Mutating a nanobody against an acyl carrier protein

The target is an acyl carrier protein from Eubacteriales: MEFERIKEIISQQLGVNAESITMETSFTDDLGADSLDLVELVMALEEEFDIEMPDDEIENIKTVSDAVSFLKELL

The starting design is a 113-residue nanobody: DVQLQASGGGSVQAGGSLRLSCVASQNISYNYVLGWYRQVPGSQRERVALIYRGRPFVAGSVEGRFTISRDNAKNSIYLQMNNLKPEDSAVYYCRARRRGDYWGQGTQVTVSS

Modelled complex:
């Protein structure tokens, strides 16, 4: 459930094919995301799931699985 | 409604510096993404720098040259632009975004060689 919604948001924010995204996909290494992309992605996730991430956790999100796990902890 | 007013643009020689200011009409919540964007005619706006919850982020093309900062007491954000290049010439816009999405008016930056 969360993984599919997160894939859609990543696809929209980074302009990548959602079908190419796996749990092991790295935002920077595999998708070429820069720090501005990550800030926008975090904000998009916060809006989608109606949550607010802690200040320091943006740096901890490196792969898709990190994003999925982190969101499950906040939901 | 929040209104944003950008200023500080102008003409400078390559290698010069400018400081852009953006003043909000009211206090903006800490959880808004504040930032600067720029646009050259015929292109889409590109992100230059963002500040989110006190943490600054800049585009790779301006890293080491541009610095974004926020002064909550003055409801303002700033863009310090150093070592300016002709390719930095653009209209610069400030933005505040969360659920609301507010744009300032543009301020022209022109860098001559």

Each chain is numbered sequentially, not by an antibody scheme. The nanobody sits on an acidic face with a hydrophobic middle. Its Val33, Leu50, Tyr52 and Phe57 cover target Leu36, Val39, Met43 and Ile58. Around them, framework Arg47 pairs with target Asp34 and Asp37, while arginines in the CDR2 and CDR3 loops reach other carboxylates.

Every structure and outcome here comes from a prediction, and none from an experiment. Mutations are always in the nanobody, and each variant is compared with its parent, the best design so far.

1. Tyrosine 30 and asparagine 31 in CDR1 both go to histidine, and arginine 99 in CDR3 to lysine. Tyr30 hydrogen-bonds to target Asp55, Asn31 grazes Glu52, and Arg99 pairs with Asp50. The variant comes out level in the prediction, so the parent stays. The Asp55 and Asp50 links go, perhaps offset by His31 bonding to target Glu52 and the Lys99 backbone to Glu47.

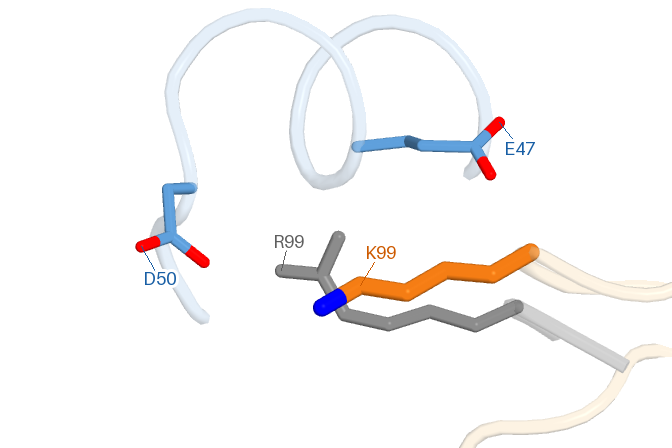
Arginine 99 to lysine near target Glu47 and Asp50, with the old side chain gray, the new one orange and target residues blue. Here and below, any dashes link polar atoms that lie close in one sampled model; only those that persist from model to model count as bonds in the text.

2. Valine 58 in CDR2, which brushes target Ser35 and Leu36, goes to glutamate. The prediction is essentially unchanged, and the parent stays. Glu58 is just as peripheral, which may be why its charge is tolerated.

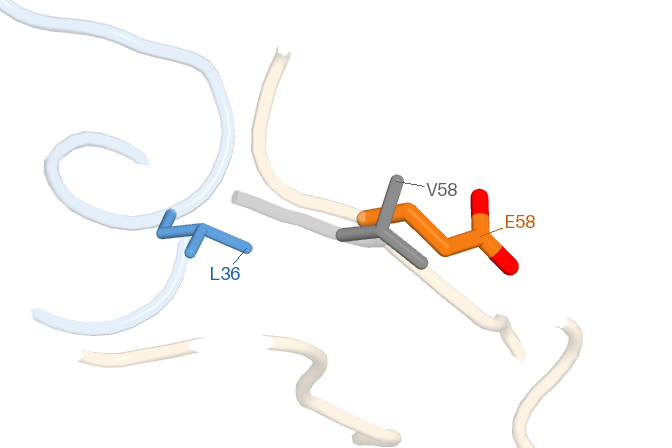
Valine 58 to glutamate near target Leu36.

3. Tyrosine 30 goes to arginine, valine 33 in CDR1 to methionine, and arginine 99 to lysine. The old residues meet target Asp55, Val39 and Met43, and Asp50, respectively. This variant comes out ahead in the prediction and becomes the parent. Arg30 forms a salt bridge with target Asp55, Met33 extends its packing to Glu40, and Lys99 has no lasting contact. Better charge pairing and fuller packing may both help, but neither is isolated.

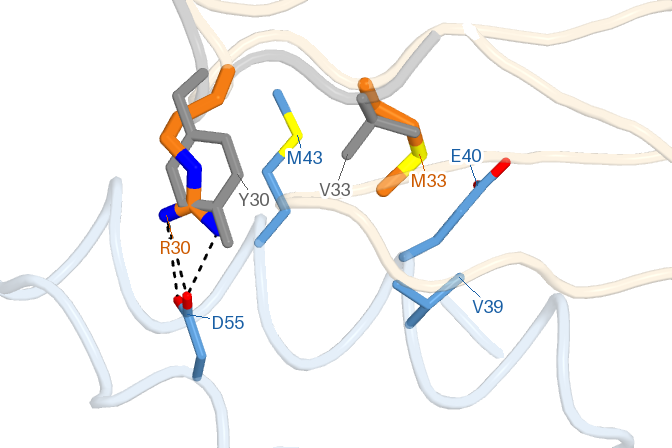
Valine 33 to methionine and tyrosine 30 to arginine, with target Val39, Glu40, Met43 and Asp55.

4. Arginine 30 goes to lysine and, in CDR2, arginine 53 to phenylalanine and arginine 55 to lysine. Arg30 pairs with target Asp55 and Arg55 with Glu59, while Arg53 binds Glu46, Glu52, Asp55 and the Met53 backbone. The result falls far behind in the prediction. The lysines keep their salt bridges, but Phe53 only rests against target Glu52 and Asp55. An uncharged ring among carboxylates is the likeliest cost.

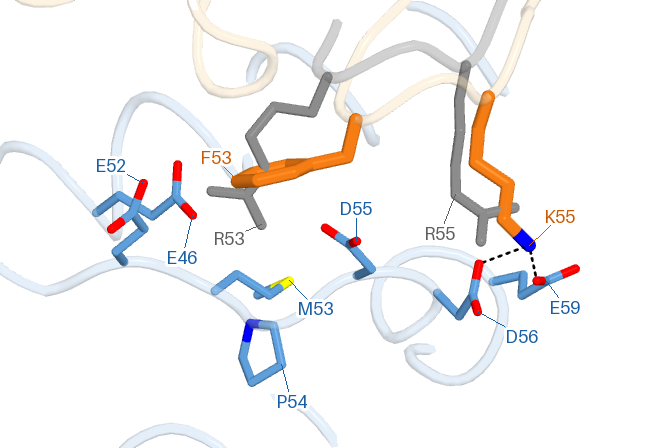
Arginine 53 to phenylalanine and arginine 55 to lysine, near target Glu46, Glu52, Asp55 and Glu59.

5. Asparagine 31 goes to glycine, methionine 33 to leucine, and arginine 55 to glycine. Asn31 grazes target Glu52, Met33 covers Val39, Glu40 and Met43, and Arg55 binds Glu59 and the Asp55 backbone. The prediction puts this variant behind. Leu33 retains only target Met43, and neither glycine makes a substantial contact. Any of the three mutations could be responsible.

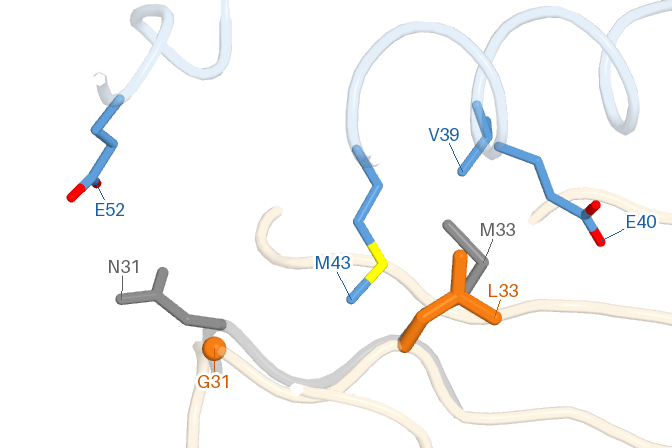
Methionine 33 to leucine and asparagine 31 to glycine, with target Val39, Glu40, Met43 and Glu52.

6. Arginine 55, the partner of target Glu59, goes to glycine alone. It comes out ahead in the prediction and is carried forward. Gly55 hardly meets the target, but Arg53 gains a backbone-to-backbone hydrogen bond with target Asp56, and Arg30 bonds to the target's Met53 backbone. Glycine probably lets the loop settle into a fit worth more than the lost salt bridges. The previous setback thus points to position 31, 33 or both.

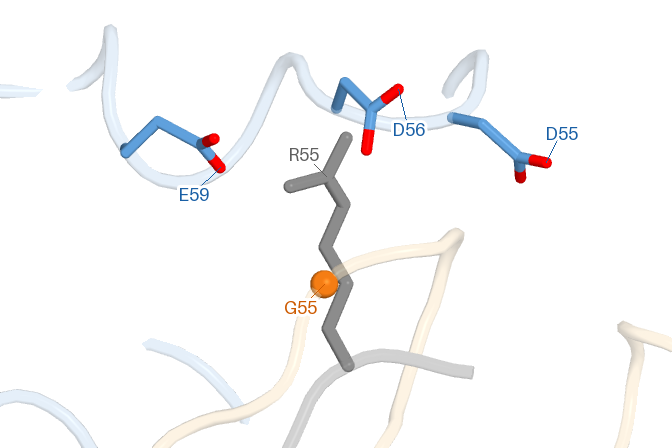
Arginine 55 to glycine near target Asp55, Asp56 and Glu59.

7. Glycine 54 in CDR2, lightly touching target Asp55 and Asp56, goes to serine. The variant lands far behind in the prediction. Ser54 presses on target Asp55, and the newly gained bonds from Arg30 and Arg53 to the target backbone disappear. Even a small side chain seems to disturb this turn.

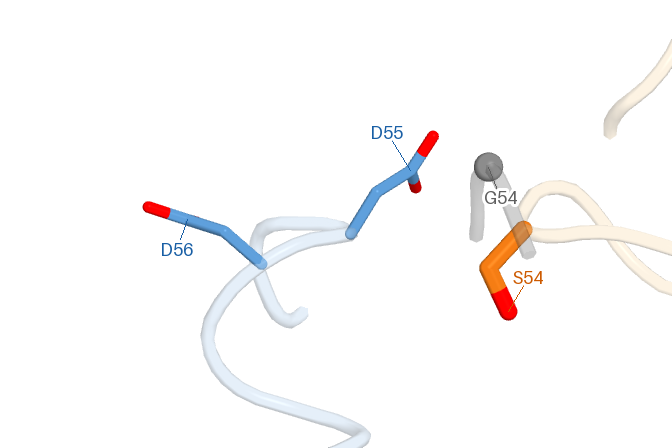
Glycine 54 to serine near target Asp55 and Asp56.

8. Isoleucine 28 in CDR1, which has no lasting target contact, goes to leucine. In the prediction it trails the parent by a wide margin. Leu28 also stays off the target, yet the same backbone bonds vanish. Its own contacts cannot explain this, though it may reshape CDR1.

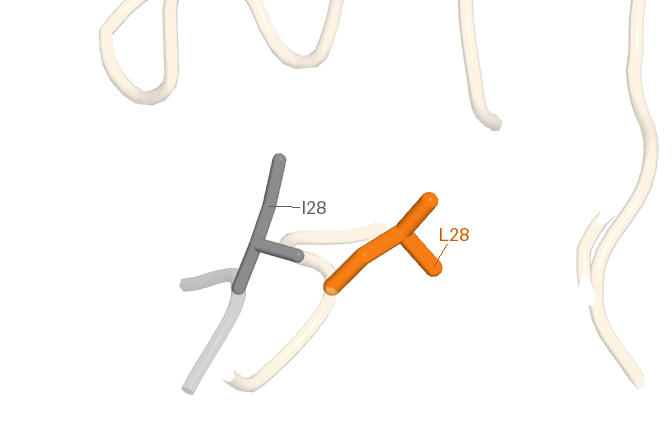
Isoleucine 28 to leucine, with no target residue close enough to draw.

9. Asparagine 31 goes to glycine, tyrosine 52 in CDR2 to glutamine, and glycine 54 to tyrosine. Asn31 and Gly54 make only glancing contacts, whereas Tyr52 lies on target Val39 and Met43 and hydrogen-bonds to Glu46. The variant comes out far behind, with no reliable binding position predicted. Removing the central ring and crowding the turn could each be costly.

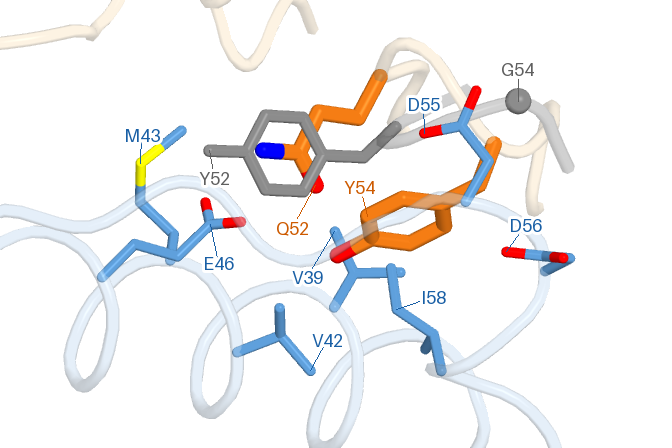
Tyrosine 52 to glutamine and glycine 54 to tyrosine, near target Val39, Met43, Glu46, Asp55 and Asp56.

10. Asparagine 31 goes to glycine, and phenylalanine 57 in CDR2 and valine 58 both to tyrosine. Phe57 covers target Ser35, Val39 and Ile58, while the other two are marginal. This combination is behind in the prediction. Tyr57 adds a hydrogen bond to target Glu59, but Arg30 loses its links to Glu52, Met53 and Asp55. The neighboring Gly31 may have loosened CDR1.

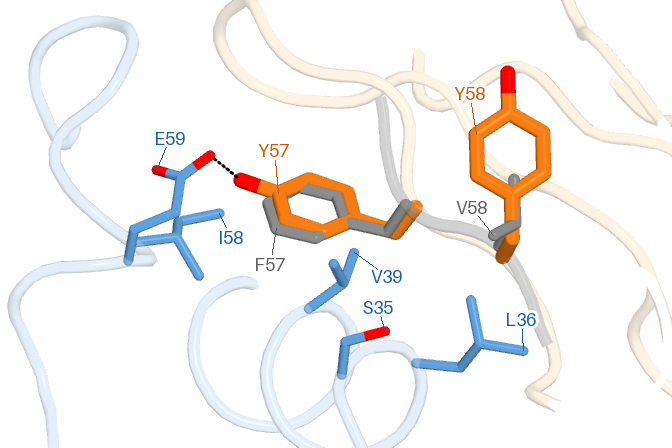
Phenylalanine 57 and valine 58 to tyrosine, near target Ser35, Leu36, Val39, Ile58 and Glu59.

11. Glycine 55, which skims target Asp56, goes to threonine. The prediction places it far behind. Thr55 only brushes target Glu59, and the bonds to the target's Met53 and Asp56 backbone are lost. As with arginine, a side chain here appears to hinder the loop's fit.

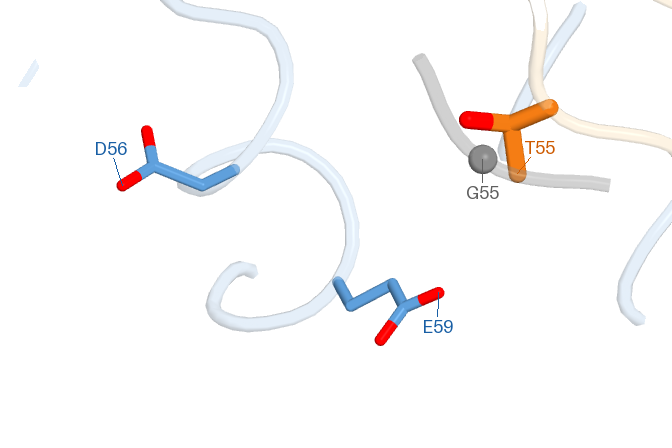
Glycine 55 to threonine near target Asp56 and Glu59.

12. Leucine 50 in CDR2, resting on target Leu36 and Val39, goes to glutamate. It ends far behind, and the prediction finds no dependable arrangement for the complex. A carboxylate probably suits neither this hydrophobic patch nor nearby target Glu40.

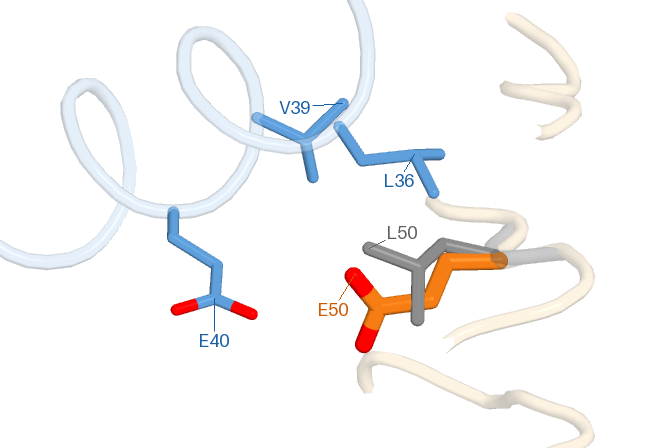
Leucine 50 to glutamate, laid onto the parent's pose, with target Leu36, Val39 and Glu40.

13. Arginine 30 goes to glutamate, methionine 33 to leucine, and arginine 53 to lysine. Arg30 pairs with target Glu52 and Asp55, Met33 covers Val39, Glu40 and Met43, and Arg53 holds Glu46 and the Met53 and Asp56 backbone. The variant drops far behind in the prediction. Leu33 keeps its packing and Lys53 still forms salt bridges, though without the bond to target Asp56. Glu30 loses contact, making charge repulsion a leading suspect.

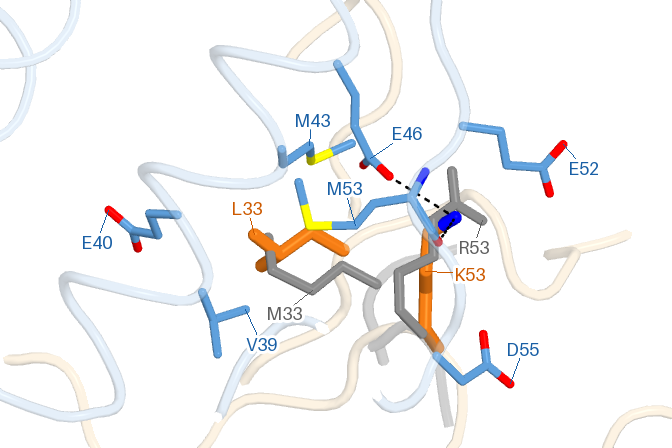
Arginine 53 to lysine and methionine 33 to leucine, near target Val39, Met43, Glu46 and Glu52.

14. Arginine 53 goes to lysine, glycine 55 to histidine, and valine 58 to threonine. Only Arg53 is closely engaged, with target Glu46, Glu52, Met53, Asp56 and Ile58. The prediction leaves this variant far behind. Lys53 keeps the salt bridge to target Glu46 but lacks the Asp56 bond, and Arg30 releases target Met53. This resembles variant 11, so filling position 55 may be enough to explain it.

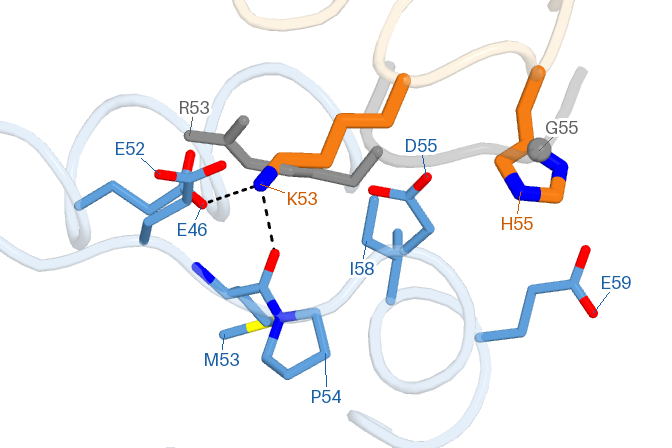
Arginine 53 to lysine and glycine 55 to histidine, near target Glu46, Met53, Asp55, Ile58 and Glu59.

15. Tyrosine 52 goes to glycine, arginine 53 to aspartate, and phenylalanine 57 to histidine. Together the old residues cover target Val39, Met43 and Ile58 and bind Glu46. The result is far behind, without a trustworthy predicted complex. It probably suffers both from lost hydrophobic packing and from an acid facing acids.

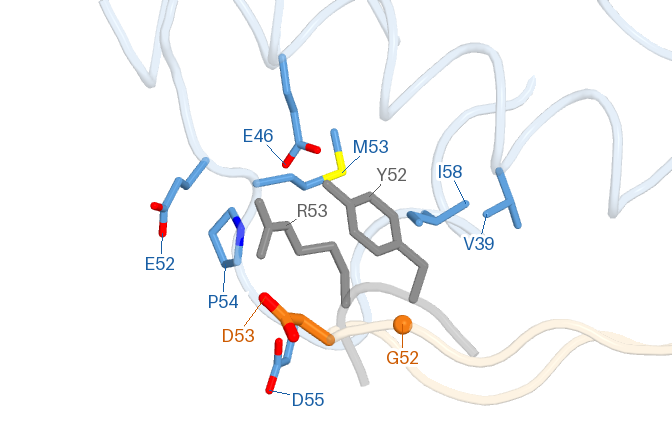
Arginine 53 to aspartate and tyrosine 52 to glycine, laid onto the parent's pose, near target Val39, Glu46, Glu52 and Asp55.

16. Serine 29 in CDR1 goes to aspartate, valine 58 to tyrosine, and arginine 98 in CDR3 to glycine. Ser29 has no lasting contact, Val58 brushes target Ser35 and Leu36, and Arg98 grazes Met43 and Glu47. Ahead in the prediction, this variant becomes the parent. The Tyr58 backbone hydrogen-bonds to target Ser35, and Asn31 now bonds to target Glu52. Asp29 and Gly98 stay off the target, so the gain may be indirect and cannot be assigned to one mutation.

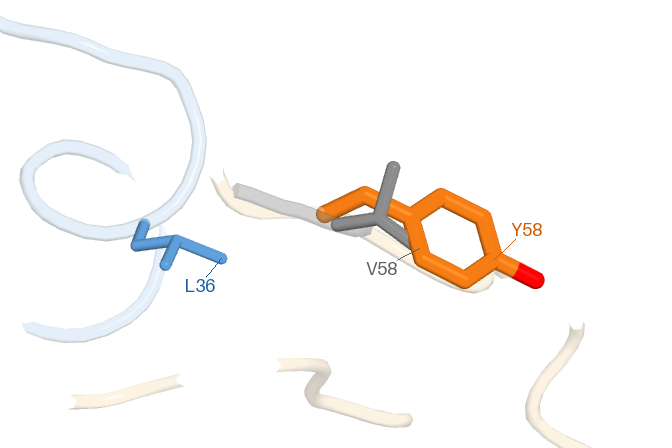
Valine 58 to tyrosine near target Leu36.

17. Asparagine 31 goes to arginine, leucine 50 to proline, and phenylalanine 57 to methionine. Asn31 bonds to target Glu52, Leu50 covers Leu36 and Val39, and Phe57 covers Ser35, Val39 and Ile58. The variant comes out far behind in the prediction. Arg31 gains a salt bridge to target Asp50, but Pro50 loses Val39, Met57 loses Ile58, and Arg47 lets go of Asp37. Proline may distort the strand supporting this patch.

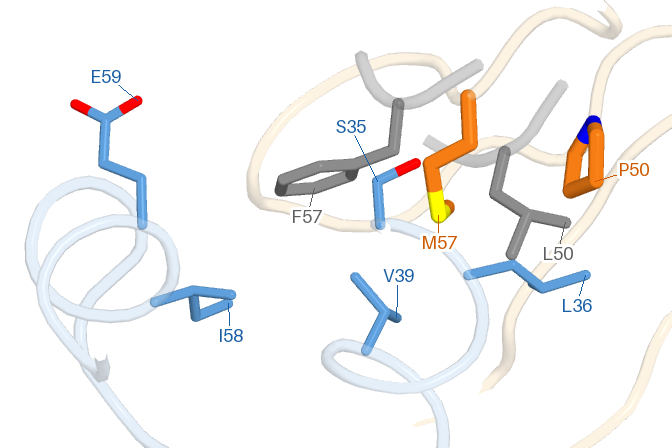
Phenylalanine 57 to methionine and leucine 50 to proline, near target Ser35, Leu36, Val39 and Ile58.

18. Glycine 54, still skimming target Asp55 and Asp56, goes to serine in the newer parent. It finishes far behind in the prediction. Ser54 now leans on target Ile58, but the bonds to the target's Met53 and Asp56 backbone break again, supporting the need for glycine in this turn.

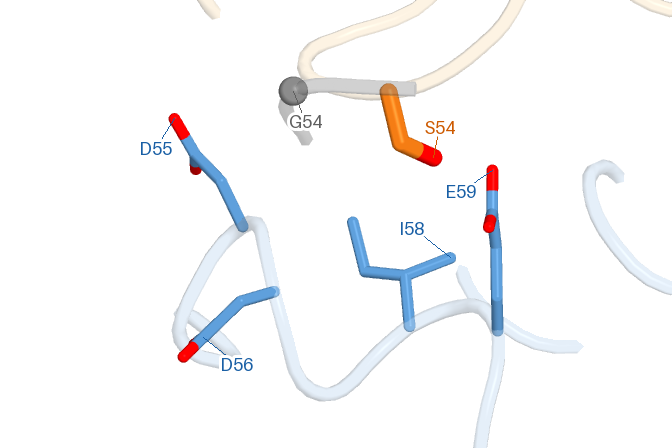
Glycine 54 to serine near target Asp55, Asp56, Ile58 and Glu59.

The best design is variant 16, which comes out far ahead of the start and has a confidently predicted interface. It carries Asp29, Arg30, Met33, Gly55, Tyr58, Gly98 and Lys99.

Its sequence is: DVQLQASGGGSVQAGGSLRLSCVASQNIDRNYMLGWYRQVPGSQRERVALIYRGGPFYAGSVEGRFTISRDNAKNSIYLQMNNLKPEDSAVYYCRARGKGDYWGQGTQVTVSS

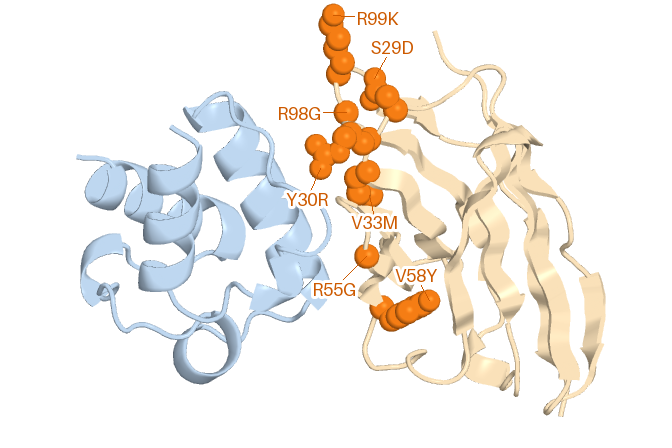
The final complex, with the target pale blue, the nanobody pale orange and side chains that differ from the start as orange spheres.

Against this target, the predictions favor a hydrophobic center bordered by well-placed positive charges. Nanobody Met33, Leu50, Tyr52 and Phe57 cover target Leu36, Val39, Met43 and Ile58, with the Tyr52 hydroxyl reaching Glu46. Arg30 pairs with target Glu52 and Asp55, Arg53 with Glu46, and Arg47 with Asp34, Asp37 and Glu40. Much of this evidence comes from combined mutations, and Arg47 is never varied.

The clearest single-mutation preferences are for glycine at nanobody positions 54 and 55, which seems to allow hydrogen bonds to the target backbone, for leucine over glutamate at 50, and for isoleucine over leucine at 28. Position 58 appears more tolerant. The predictions disfavor side chains in the glycine turn, as well as variants that remove the central rings or put acids at 30, 50 or 53. Even on this acidic surface, they favor giving up a salt bridge when the loop then fits better.